Q: The target is a cell wall hydrolase from Bacillaceae, with this sequence: STSPNEPIQKEHVNTSPSDAEIDLLARLVRAEAQTESLEGKIAVACVVLNRVESLQFPDTIQEVIYAPGQFQPVKDGQIDKPADEESIQAVKAALTDKRQLVTGALFFYNPTIATSRWLDSRATTLVIGQHVFKK

The starting design is a 67-residue minibinder: EKRSYAEKKKDLIGYLAKITEFDEMEFSGLTANYNALLKEDPDDEELKKAFAAYKKKYEEAMAKKAQ

Where do they meet?

A: The binder's second helix lies along the target loops L55 to D59 and A67 to Q70, and reaches target F107, W118 and R122. Its first helix and N-terminal loop add contacts around target L55, Q56 and D59. All structures and binding outcomes here are computed, not measured.

Q: Each trial modifies the parent sequence, meaning the best design so far. What do S28Q and N33Y do in the second helix?

A: They are predicted to weaken binding greatly. Binder S28 hydrogen-bonds to target Q70, while binder N33 bonds to the backbone of target L55 and F57. The variant has no reliable placement, so its new contacts are unknown, and neither mutation can be blamed alone.

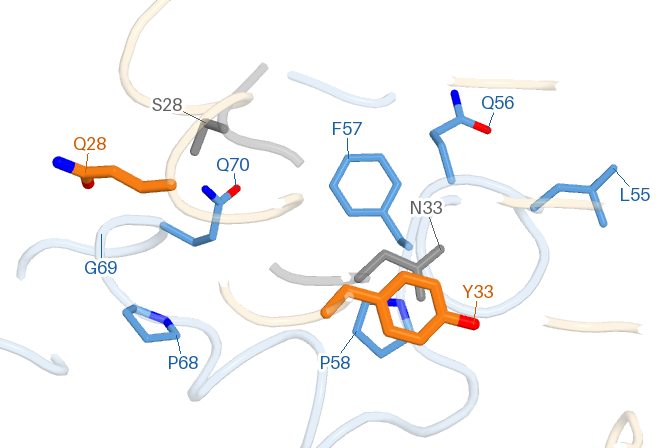
N33Y and S28Q near target L55 to P58 and Q70, with old side chains gray, new ones orange and target residues blue. Each close-up shows one of several predicted models, with close polar atoms joined by dashes; a bond that most other predictions lack is treated as absent in the text.

Q: What about S28R, L30H and N33F?

A: The calculation disfavors them. Along with those same hydrogen-bonding side chains, this trial replaces binder L30, which rests against target Q56. Bulkier residues may fit poorly here, but the modelled complex is too uncertain to tell.

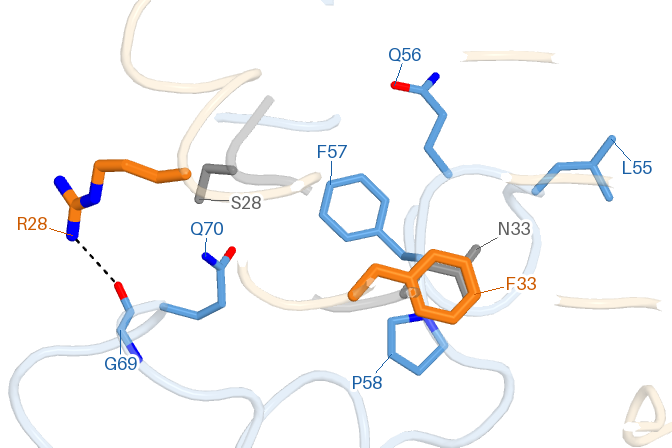
N33F and S28R beside target L55 to P58, G69 and Q70.

Q: And K9S in the first helix, with N35Q and A36M in the second?

A: Predicted binding is stronger, and this becomes the parent sequence. Binder A36 touches only target P58, whereas M36 also reaches E63, A67 and P68. Binder position 9 has no lasting contact either way, and Q35 just grazes target P68. The binder also shifts: its R3 gains hydrogen bonds to target F57 and D59, while its N33 loses one to target L55. Methionine's reach between the loops is a plausible cause, though this trial doesn't isolate it.

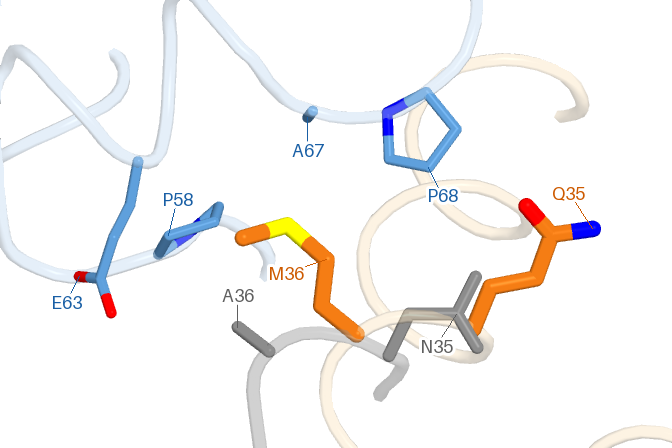
A36M and N35Q with target P58, E63, A67 and P68.

Q: How do L12Q, E26K and N33F fare on that parent sequence?

A: By the model, the variant is much less likely to bind. In the parent sequence, binder L12 brushes target Q56, binder E26 lies against target F107, and binder N33 bonds to the backbone of target Q56. Phenylalanine's side chain cannot make that bond and E26K reverses a charge, but without a dependable structure the cause stays open.

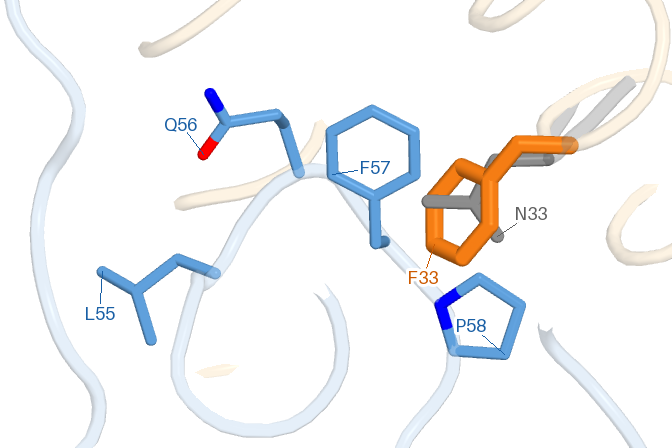
N33F, overlaid on the parent sequence's pose, near target L55 to P58.

Q: What happens with E1Y, R3P and K18R, toward the N-terminus?

A: They are strongly disfavored by the calculation, which finds no convincing placement. Binder E1 hardly meets target H12, and binder K18 has no stable contact. Binder R3, however, forms a salt bridge with target D59 and bonds to the backbone of L55 and F57. Proline has neither charge nor hydrogen-bond donors, making it the likeliest cause.

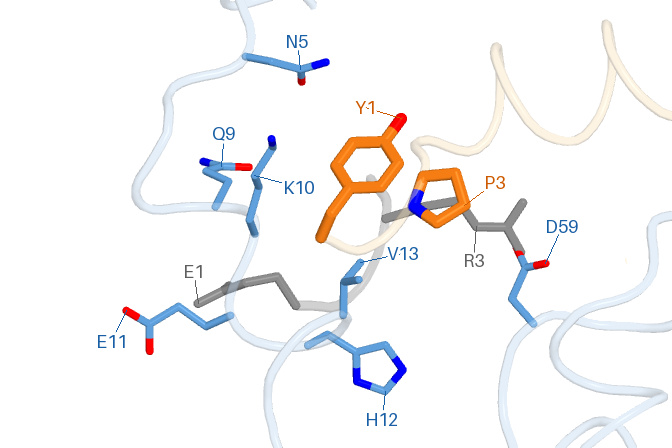
R3P and E1Y with target residues including K10, H12 and D59.

Q: What does A32Q do alone?

A: Predicted binding is far weaker. Binder A32 nestles against target A67, P68 and Q70. The glutamine variant cannot be placed with confidence, which suggests that this spot has room only for a small side chain.

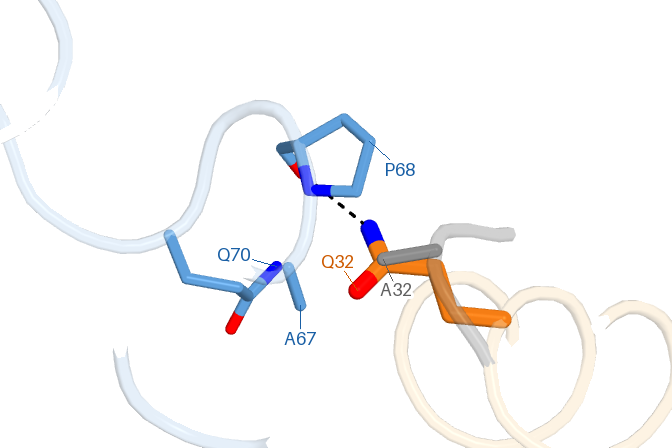
A32Q beside target A67, P68 and Q70.

Q: And T20F, in the loop between the helices?

A: It is predicted to weaken binding sharply. Binder T20 has no consistent target contact and the variant's position is uncertain, so the contacts don't explain this result.

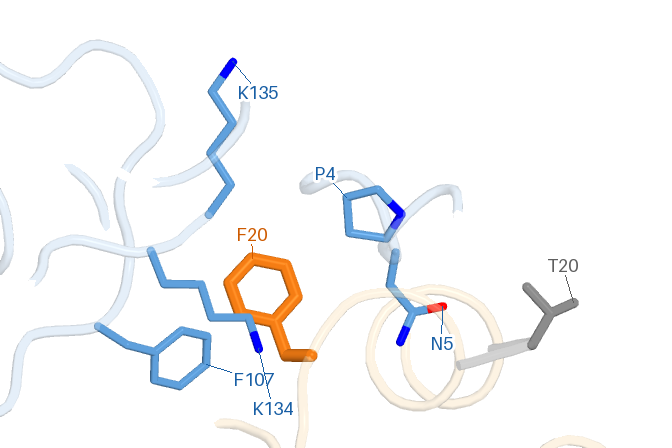
T20F, overlaid on the parent sequence's pose, with target P4, N5, F107, K134 and K135.

Q: What about Y15M and M25L, one in each helix?

A: The calculation heavily disfavors the pair. Binder M15 touches target L55 and Q56 but lacks tyrosine's hydrogen bond to Q56. Binder L25 loses methionine's packing against target F107, F108 and Y109, perhaps because branched leucine has less reach. The binder shifts, gaining contacts such as its F27 against target W118, but losing the hydrogen bonds from its R3 to target F57 and D59.

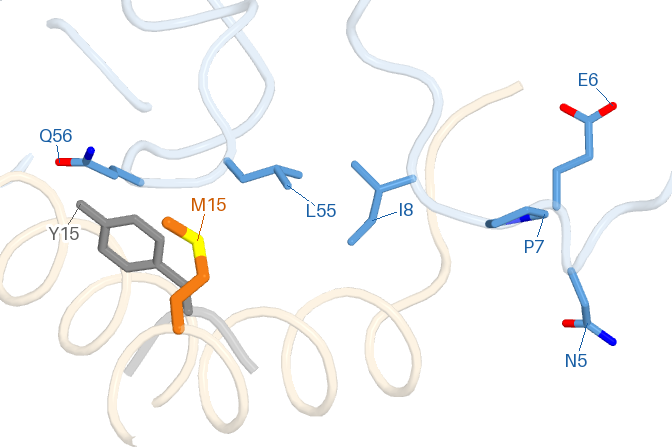
Y15M with target N5 to I8, L55 and Q56.

Q: How does M36T compare with the parent sequence?

A: It is less likely to bind, by the model. Binder T36 keeps target P58 but no longer reaches E63, A67 or P68, and binder R3 loses its bond to target F57. This single mutation supports the idea that a long side chain at 36 helps by spanning the two loops.

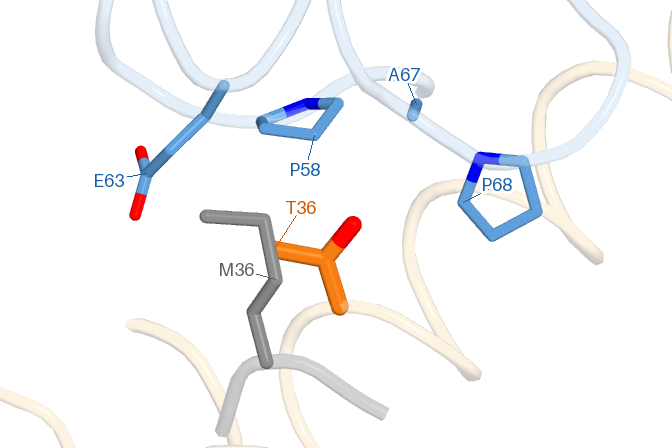
M36T beside target P58, E63, A67 and P68.

Q: And N33S together with M36N?

A: Predicted binding is much weaker, with no trustworthy bound arrangement. Binder N33 and M36 both lean on target P58 and neighboring residues. Two shorter, polar replacements probably cover too little of that surface.

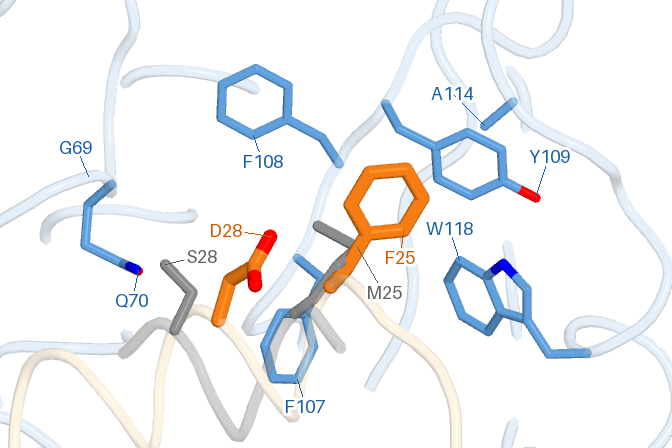
N33S and M36N are the mutations under discussion.

Q: What about Y15W, M25F and S28D?

A: The model makes binding far less likely and cannot settle on a placement. Binder Y15 hydrogen-bonds to target Q56, binder M25 meets target F107 to Y109, and binder S28 bonds to target Q70. Larger rings or the new charge could each disturb that fit.

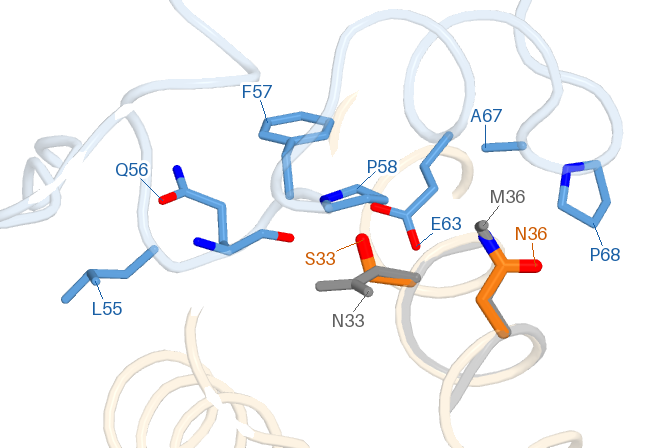
For comparison, N33S and M36N, overlaid on the parent sequence's pose, with target L55 to P58, E63, A67 and P68.

Q: What does N33Y do by itself?

A: It is predicted to strengthen binding greatly, and joins the parent sequence. Binder Y33 gives up asparagine's hydrogen bond to the backbone of target Q56 and lies against Q56, F57 and P58. A broad ring apparently gains more from this surface than the bond provides. That casts suspicion on S28Q in the first trial, although the parent sequence differs too. Phenylalanine at 33 appears only alongside other mutations, so its own effect is unknown.

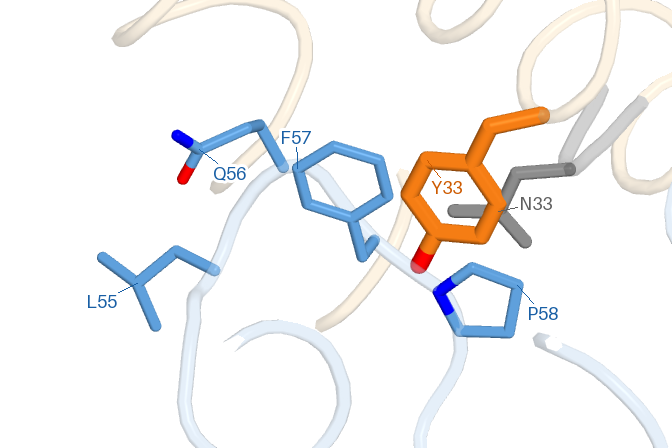
N33Y beside target L55, Q56, F57 and P58.

Q: How about E1D, E24D and A32M?

A: They are strongly disfavored by the calculation, and the new contacts cannot be established. Binder E1 only skims target T15, while binder E24 rests on target W118. Binder A32 still sits against target A67, P68 and Q70, so crowding by methionine would agree with A32Q, though shortening E24 may also matter.

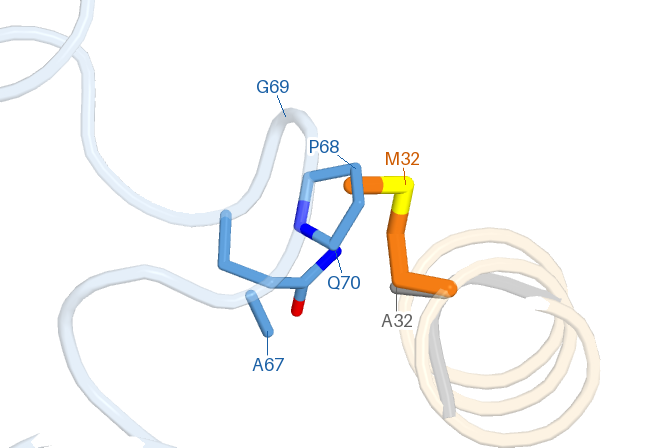
A32M, overlaid on the parent sequence's pose, with target A67 to Q70.

Q: What comes of Y15Q, M25D and E26A?

A: Predicted binding is far weaker, and no clear pose emerges. Binder Y15 bonds to target Q56, binder M25 contacts target F107 and L119, and binder E26 touches target F107 and pairs with R122. Putting a charge on that hydrophobic patch while removing a salt bridge is plausibly costly.

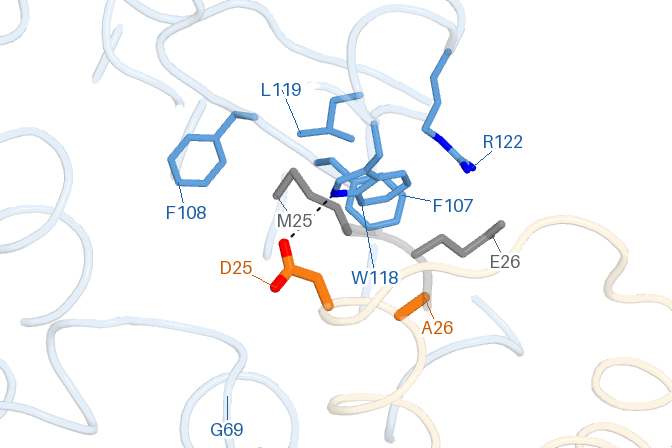
M25D and E26A with target residues including F107, W118, L119 and R122.

Q: And K8R with G29A?

A: The calculation favors the pair, and both are carried forward. Binder position 8 only grazes target D59 with either residue. Binder G29 scarcely reaches target Q70, whereas A29 sets its methyl group against target F57. Binder K2 also gains a salt bridge to target E63. Alanine may fill a small gap and steady the helix, but its contribution isn't isolated.

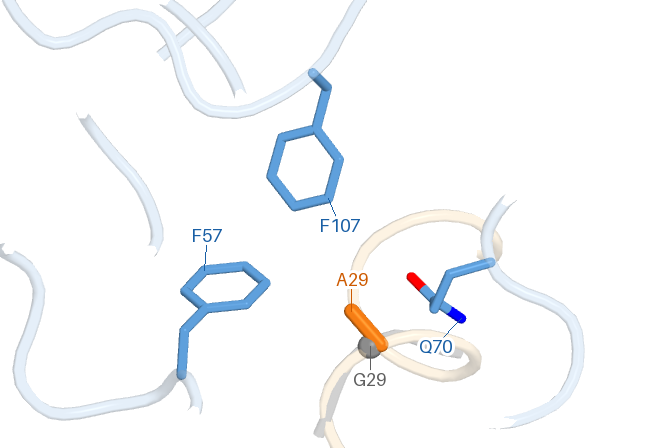
G29A with target F57, Q70 and F107.

Q: What do D23Y, A29V and Y33L do?

A: They are predicted to weaken binding severely, leaving no reliable complex. The binder's loop residue D23 can no longer form its salt bridge with target R122. Valine at 29 may crowd target F57, and leucine at 33 lacks the ring that covers target Q56 to P58. Any of these could contribute.

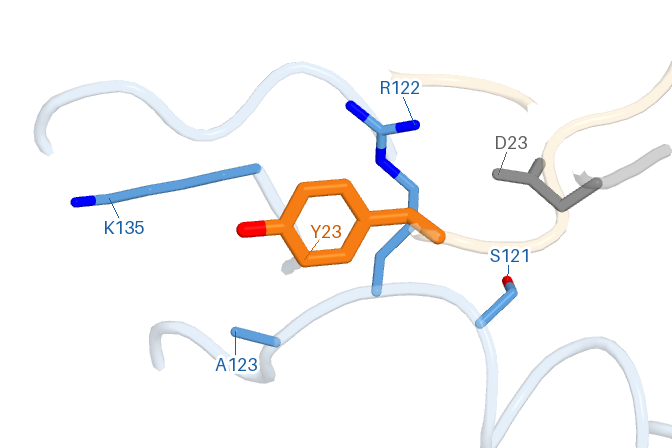
D23Y, overlaid on the parent sequence's pose, with target S121 to A123 and K135.

Q: Which design comes out best overall?

A: The one carrying K8R, K9S, G29A, N33Y, N35Q and A36M. Its predicted binding is much stronger than the starting design's, and its interface is modelled with confidence. Its sequence is: EKRSYAERSKDLIGYLAKITEFDEMEFSALTAYYQMLLKEDPDDEELKKAFAAYKKKYEEAMAKKAQ

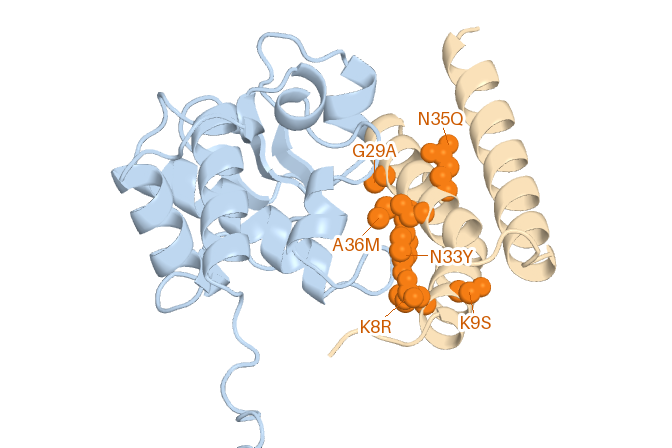
The final complex, with the target pale blue, the binder pale orange and side chains that differ from the start as orange spheres.

Q: What does this target want from a binder?

A: The predictions favor a helix fitted closely to the target loops around F57, P58 and P68. On the binder, that means tyrosine at 33, a long methionine at 36 and a small alanine at 32, each supported by a single mutation. Alanine at 29 probably helps too.

With less direct evidence, they favor keeping binder M25 on the hydrophobic patch around target F107, along with the polar partners: binder R3 with target D59, binder Y15 with target Q56, binder S28 with target Q70, and binder D23 and E26 with target R122. They disfavor enlarging position 32, shortening 36, placing phenylalanine at 20, and replacing several of these anchors at once.